Substitutions in a minibinder against a MaoC family dehydratase

The surface this binder covers on a MaoC family dehydratase from Chloroflexota runs from a helix bearing valines and glutamates, across a largely hydrophobic loop, to a strand of mixed charged and aromatic residues. The binder is a helical protein of 71 residues. All structures and binding effects described here are computed, not measured.

Target sequence: MSTQKNSPNIYDNLVVGEQLAHLEYIVTPELLEEYQEVVGYTEAFYPHIAAKEYIEVIKRKHAGTLPVISAKHKDEYYAPPPVGKRIQVTGWVKDKYERRGRNWLVVETFAVDEDGREIVRSEHSFLMGGVK

Starting binder: SDESAEEIIQAYKNLSLENQSKETKLLKLLYMLFLLKRYLRRNPDVDEDTREIFQKMVKKVEKMIEEVKKQ

Predicted structure:
């Protein structure tokens, strides 16, 4: 009998080069106004994809758990998101590797508006946990 | 699209500033500040301990912003 269970561990099922799910959001005038008021910043609101959103592109495609211990990200901003337009975020598995007995996942994401304008490109590095 | 207190605390812990431009560091810190202050603004009834933790994180992020501006 196979001891293999249909494990919900997403990391094992990710393939380098794989395209992940798409996300969509809109920067409303109300959101931009609140941002500017709260932080006193008069330039356009920049989309900052929190770890939750990058995990969401994975989880919308893959059922299971992704046991992340820590996350780091590097961002390249091309333009402020245009207010009121749909922003589509796509992502890809850029790398998977093991270092010192720990598994790492690298995901790259790219946000583009409905008119094709490039907004932000981000690289997220996730340190995987081995325990549920 | 409001983040929970736990999600905001995790974002704070995962804040990555190394090997990034001054402008990128400032944008990331300003967005972190936004999440913290918006949470306090939208959750006036949060328990005193949580409110105090968030206020301390705000002060720390504000200090980081000032340090980055000096670069």
């Amino acid at each position: 009998m196979s001891t293999q269970k249909n494990s919900p561990n997403i990391y094992d099922n990710l393939v380098v080069g794989e395209q992940l799910a798409h996300l969509e959001y809109i920067v409303t005038p109300e959101l931009l106004e609140e941002y500017q008021e709260v932080v006193g910043y008069t330039e356009a609101f920049y989309p900052h994809i929190a770890a939750k959103e990058y995990i969401e592109v994975i989880k919308r495609k893959h059922a299971g758990t992704l046991p992340v211990i820590s996350a780091k990200h590097k961002d390249e901003y091309y333009a402020p998101p245009p207010v009121g337009k749909r922003i589509q975020v796509t992502g890809w598995v850029k790398d998977k590797y093991e270092r010192r007995g720990r598994n790492w996942l690298v995901v790259e994401t790219f946000a583009v508006d409905e008119d094709g304008r490039e907004i932000v490109r981000s690289e997220h590095s996730f340190l995987m946990g081995g325990v549920k | 699209s409001d983040e929970s207190a736990e999600e905001i605390i995790q974002a704070y812990k995962n804040l990555s500033l190394e090997n990034q431009s001054k402008e990128t560091k400032l944008l990331k810190l300003l967005y972190m500040l936004f999440l913290l202050k918006r949470y306090l603004r939208r959750n006036p009834d949060v328990d005193e301990d949580t409110r105090e933790i968030f206020q301390k994180m705000v002060k720390k992020v504000e200090k980081m912003i000032e340090e980055v501006k000096k670069q």

Each candidate is built on the best design so far and compared with it, and only improvements are carried forward. Target residues are identified as such; all others belong to the binder.

The first candidate combines Q20W and R42Q. Loop residue Gln20 rests against target Lys74, and Arg42 in helix 2 forms a salt bridge with target Glu34. Predicted binding is sharply reduced. No reliable bound arrangement emerges, so the bulky tryptophan and the lost charge both remain suspects.

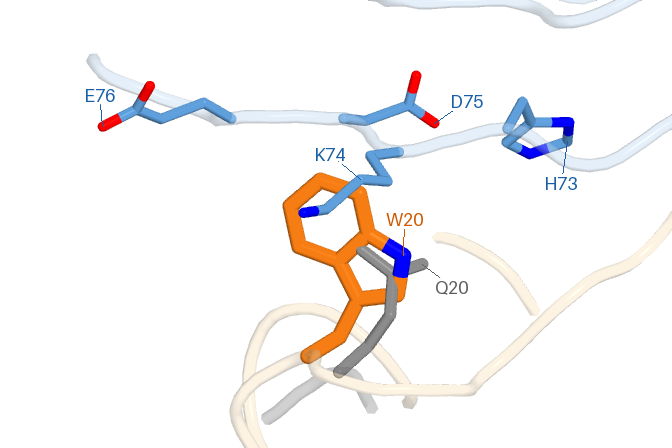
Q20W near target His73, Lys74, Asp75 and Glu76, with the old side chain gray, the new one orange and the target blue. Here and below, any dashes link polar atoms that lie close in one sampled model; the description keeps to bonds found in a majority of the models.

Next come E7Y and L33M. Glu7 in helix 1 touches target Lys52, and Leu33 in helix 2 touches target Val39. By the model, this candidate is far less likely to bind. Both new residues keep those partners, but Asn14, Ser16 and Gln20 lose contacts around the target strand, suggesting that the binder shifts.

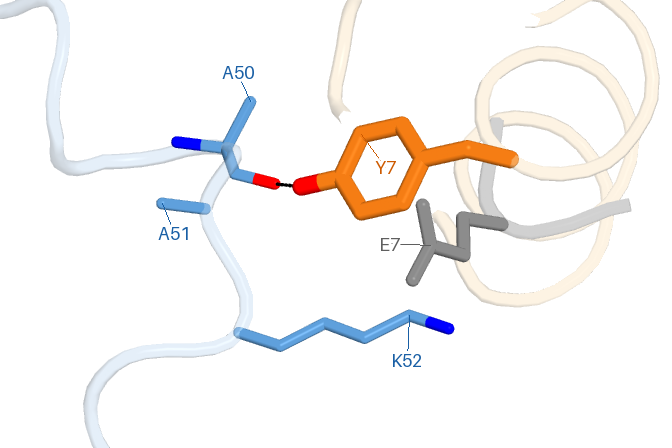
E7Y beside target Ala50, Ala51 and Lys52.

T24Y and R41T alter helix 2, where Thr24 meets target Tyr77 and Arg41 pairs with target Glu37 while covering target Val38. Predicted binding falls steeply. Tyr24 lies against target Asp75 instead, Thr41 has no lasting partner, and the same strand-side contacts disappear. Crowding at 24 or the missing salt bridge could be responsible.

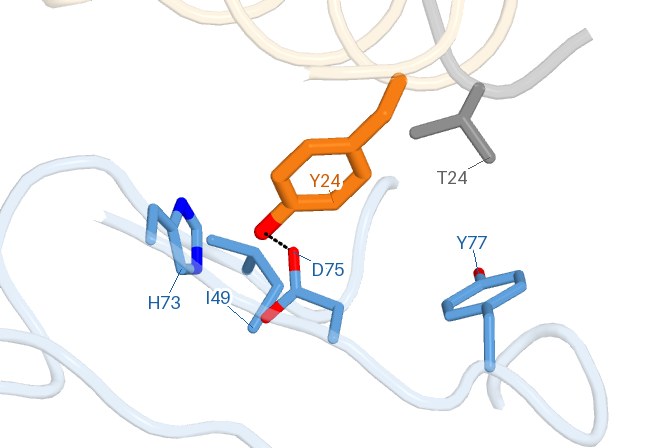
T24Y among target Ile49, His73, Asp75 and Tyr77.

Another candidate carries F34Y, R38A and R42Y. Phe34 nestles among target Leu31, Glu34, Tyr35 and Val38, and both arginines contact target Glu34. The model rates binding much less likely. Tyr34 shifts toward target Val39, Ala38 only grazes target Val38, and Tyr42 hydrogen-bonds to target Glu34. Removing positive charge beside that glutamate plausibly contributes.

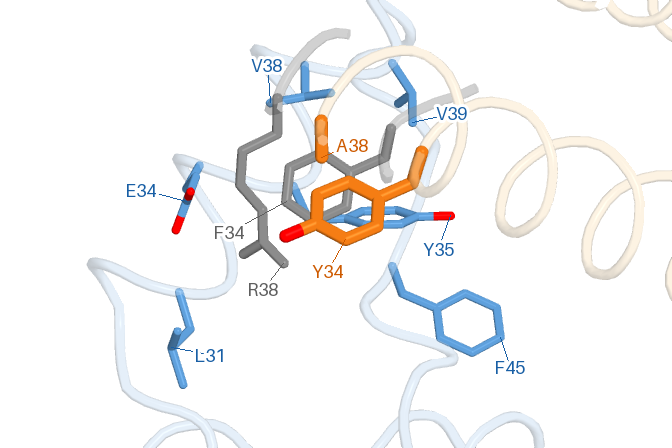
F34Y and R38A with target Leu31, Glu34, Tyr35, Val38 and Val39.

F34Y is then paired with Y31F, replacing the same phenylalanine and a tyrosine that brushes target Tyr35. Predicted binding is reduced. Phe31 settles against target Tyr46, Pro47 and Ala51, while Tyr34 hydrogen-bonds to target Glu34. Both Tyr34 candidates lose the contact with target Leu31, so the hydroxyl may fit poorly there.

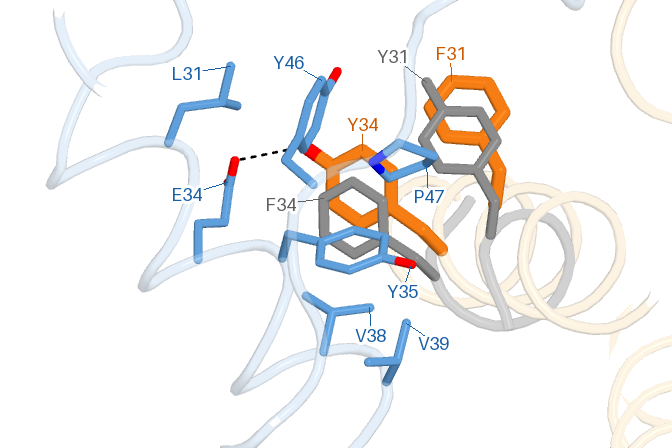
F34Y and Y31F with target Leu31, Glu34, Tyr35, Tyr46 and Pro47.

E3F and K69R change residues near opposite ends of the chain, neither in steady contact with the target. Predicted binding is improved, and both substitutions are kept. Phe3 lies against target Ala51 and Lys52, Arg69 leans on and hydrogen-bonds to target Tyr41, and Asp2 gains a backbone hydrogen bond to target Lys52. Either substitution may help by widening the interface.

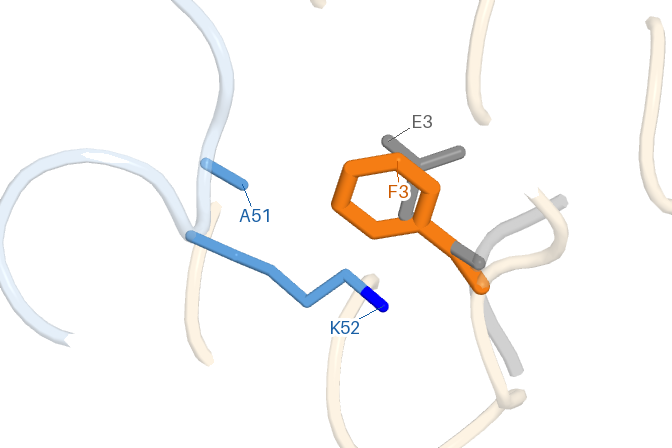
E3F beside target Ala51 and Lys52.

On this new background come A11L, Q20E and Y31G. Ala11 skims target Ala51, Gln20 touches target Lys74 and hydrogen-bonds to the target Asp75 backbone, and Tyr31 now covers target Tyr46, Pro47 and Ile49. The candidate is less likely to bind, by the model. Leu11 reaches target Tyr54 and Glu20 pairs with target Lys74, but these gains apparently fail to offset the lost ring packing and hydrogen bonds to the strand backbone.

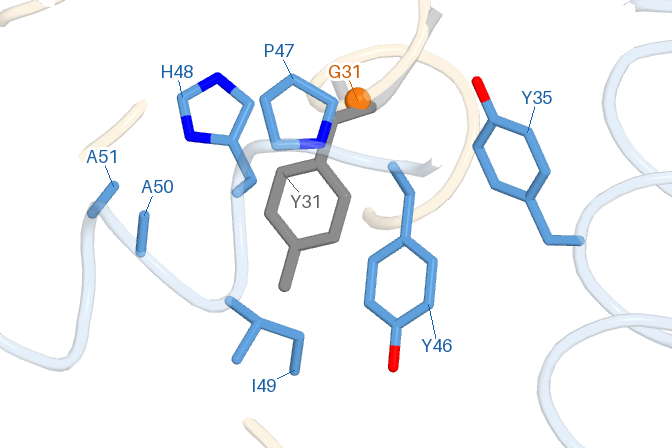
Y31G near target Tyr35, Tyr46, Pro47 and Ile49.

E7K, L30M and R69V replace Glu7, now salt-bridged to target Lys52, and Leu30 and Arg69, which both contact target Tyr41. A large reduction in predicted binding follows, and the model cannot place the binder with confidence. Repulsion between the lysines is one possible cause, and the loss of arginine's hydrogen bond is another.

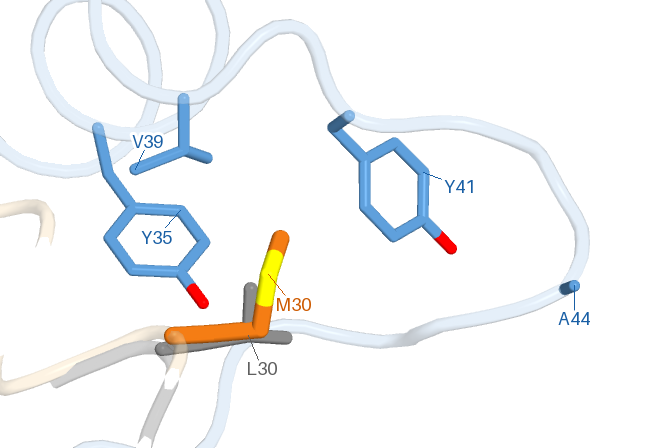
L30M near target Tyr35, Val39, Tyr41 and Ala44.

With F3Y and L33R, the residues replaced are Phe3, against target Ala51 and Lys52, and Leu33, against target Val39. Binding becomes far less likely in the model, which finds no dependable pose. A charged arginine facing valine seems the greater mismatch, though it is not tested alone.

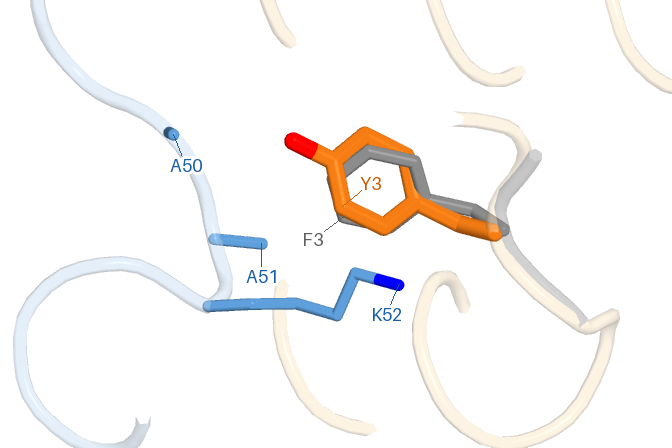
F3Y, overlaid on the earlier design's pose, with target Ala50, Ala51 and Lys52.

E7R and L27F change the glutamate paired with target Lys52 and the leucine seated among target Phe45, Pro47 and Tyr77. Predicted binding is greatly reduced. Arg7 finds no stable partner, Phe27 meets target Tyr46 and Tyr77, and Asp2 and Phe3 lose contacts. Charge reversal may push the N-terminus away, and the ring may fit poorly at 27.

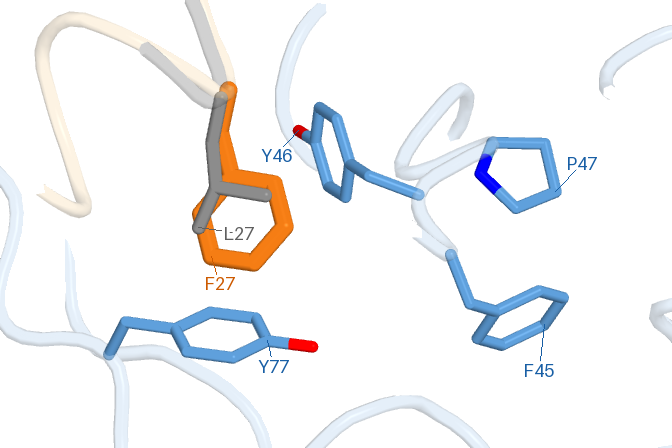
L27F among target Phe45, Tyr46, Pro47 and Tyr77.

E23F, L27M and Y31G all lie in helix 2. Glu23 has no steady contact, Leu27 sits among target Phe45, Pro47 and Tyr77, and Tyr31 covers target Tyr46, Pro47 and Ile49. The model finds this candidate more likely to bind, making it the best design so far. Phe23 adds packing against target Tyr77 and Ala79, Met27 keeps leucine's partners, and Gly31 makes little contact. Thr24 gains a hydrogen bond to the target Tyr77 backbone, Leu30 reaches target Pro47, and Phe3 reaches target Ile49. Removing the tyrosine may let the helix settle closer, but Y31G also appears in an earlier setback, and no single substitution can take the credit.

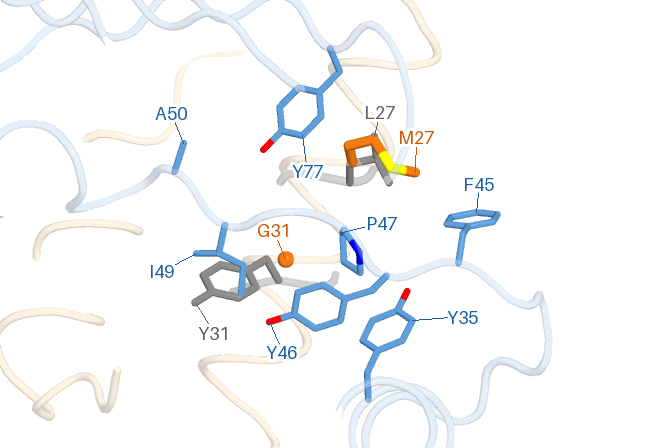
L27M and Y31G with target Phe45, Tyr46, Pro47, Ile49 and Tyr77.

From there, E7M and M27G replace the salt-bridge partner of target Lys52 and the methionine among target Phe45, Pro47 and Tyr77. Predicted binding drops sharply. Met7 holds no contact and Gly27 scarcely reaches its neighbors, probably leaving a hydrophobic hollow unfilled on top of the lost charge pair.

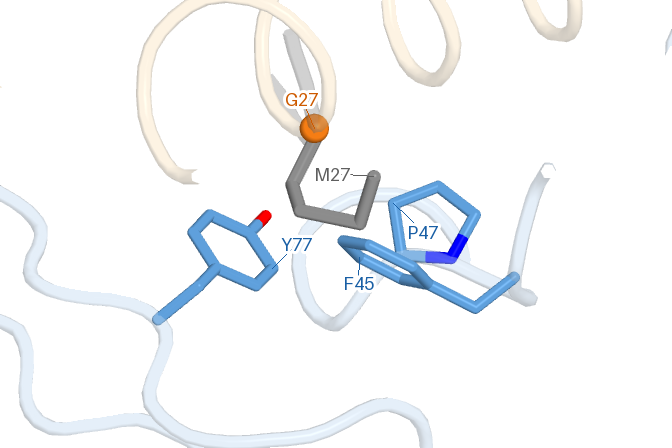
M27G with target Phe45, Pro47 and Tyr77.

The next candidate has Q20E, M27F and E52K. Gln20 hydrogen-bonds to the target Asp75 backbone, Met27 occupies that hollow, and Glu52 in helix 3 has no steady target contact. It is far less likely to bind, by the model. Glu20 only brushes the strand, Phe27 misses target Pro47, Lys52 stays unengaged, and Phe23 leaves target Tyr77. Glutamate lacks glutamine's hydrogen-bond donor, and a rigid ring at 27 may displace Phe23.

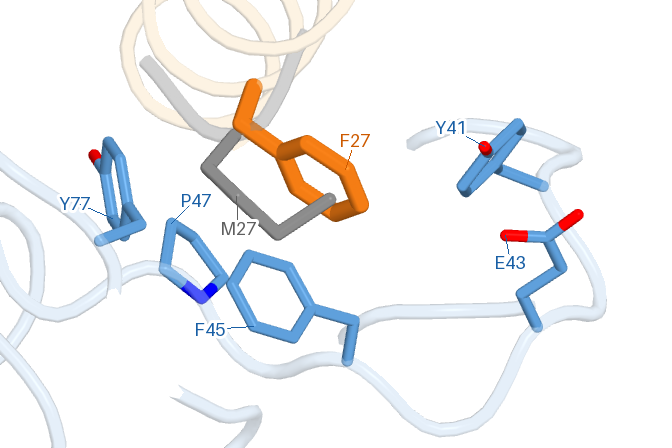
M27F near target Tyr41, Phe45, Pro47 and Tyr77.

D2Y, G31M and R41L follow. Asp2 bonds through its backbone to target Lys52, Gly31 grazes target Pro47 and Ile49, and Arg41 rests on target Val38. The result is reduced predicted binding. Tyr2 and Leu41 preserve their contacts, and Met31 fills in against target Tyr46, Pro47 and Ile49. However, Leu30 leaves target Pro47 and Lys28 leaves target Tyr77, suggesting that bulk at 31 props the helix away.

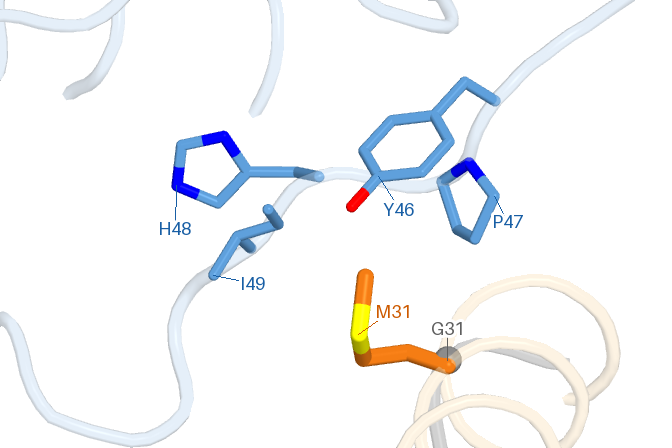
G31M beside target Tyr46, Pro47, His48 and Ile49.

L33M, L35W and R41V alter helix 2 residues that touch target Val39, Ile49 and Val38, respectively. The model makes this candidate less likely to bind. Met33 and Trp35 keep their partners, but Val41 loses its hold and Phe3 comes off target Ile49, perhaps crowded out by the tryptophan.

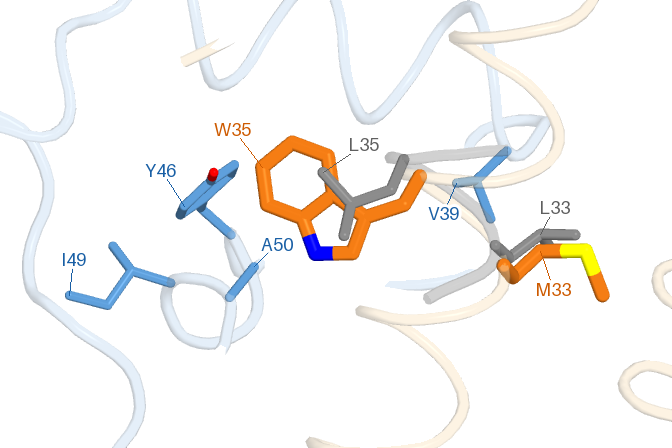
L35W and L33M with target Val39, Tyr46, Ile49 and Ala50.

S1R and T24H replace Ser1, hydrogen-bonded to target Glu56, and Thr24, which fits against target Asp75 and Tyr77 and bonds to the latter's backbone. Predicted binding is greatly reduced. With no convincing pose, contacts cannot explain why, although this result and that of T24Y both suggest little room for a ring at 24.

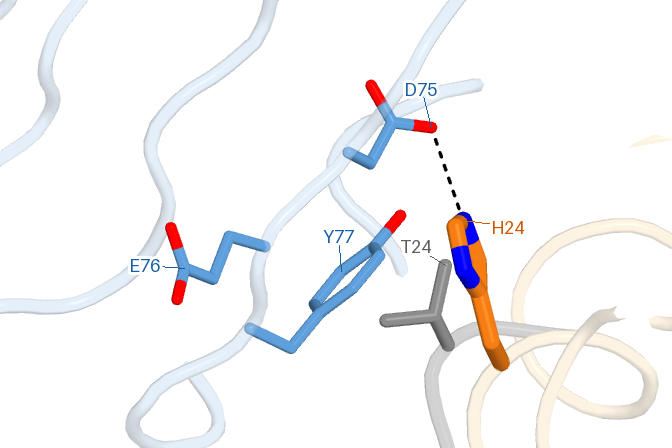
T24H beside target Asp75, Glu76 and Tyr77.

The best design overall carries E3F, E23F, L27M, Y31G and K69R. It has a confidently modelled interface and is predicted to be far more likely to bind than the starting design.

Final binder: SDFSAEEIIQAYKNLSLENQSKFTKLMKLLGMLFLLKRYLRRNPDVDEDTREIFQKMVKKVEKMIEEVRKQ

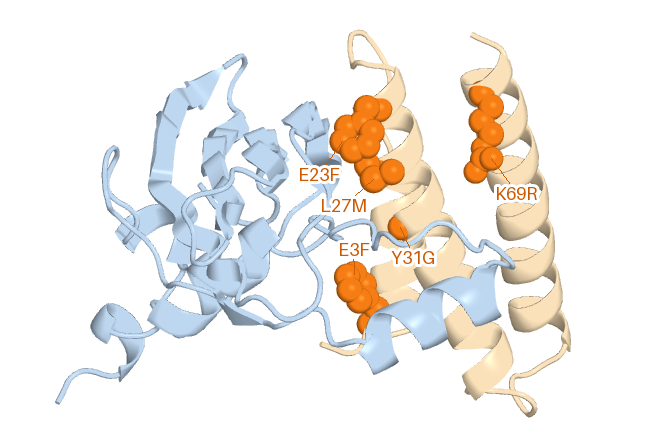
The whole final complex, with the target pale blue, the binder pale orange and the side chains that differ from the start as orange spheres.

The predictions favor a hydrophobic face on helix 2 as the core of the interface: Phe23 on target Tyr77 and Ala79, a flexible Met27 among target Phe45, Pro47 and Tyr77, Leu30 and Leu35 on the target loop, and Leu33 and Phe34 on the target helix. In this setting, glycine at 31 appears to allow a close approach. Along the target strand they favor Gln20 and a compact Thr24 for backbone hydrogen bonds. Complementary charges surround the core, with Glu7 facing target Lys52, Lys28 facing target Asp75 and Arg42 facing target Glu34, while Phe3 and Arg69 extend the edges.

They disfavor rings at 24 or 27, glycine at 27, tyrosine at 34, tryptophan at 35, and replacement of Glu7, Leu33, Arg41 or Arg42. Because every candidate combines substitutions, these preferences for individual positions remain inferences.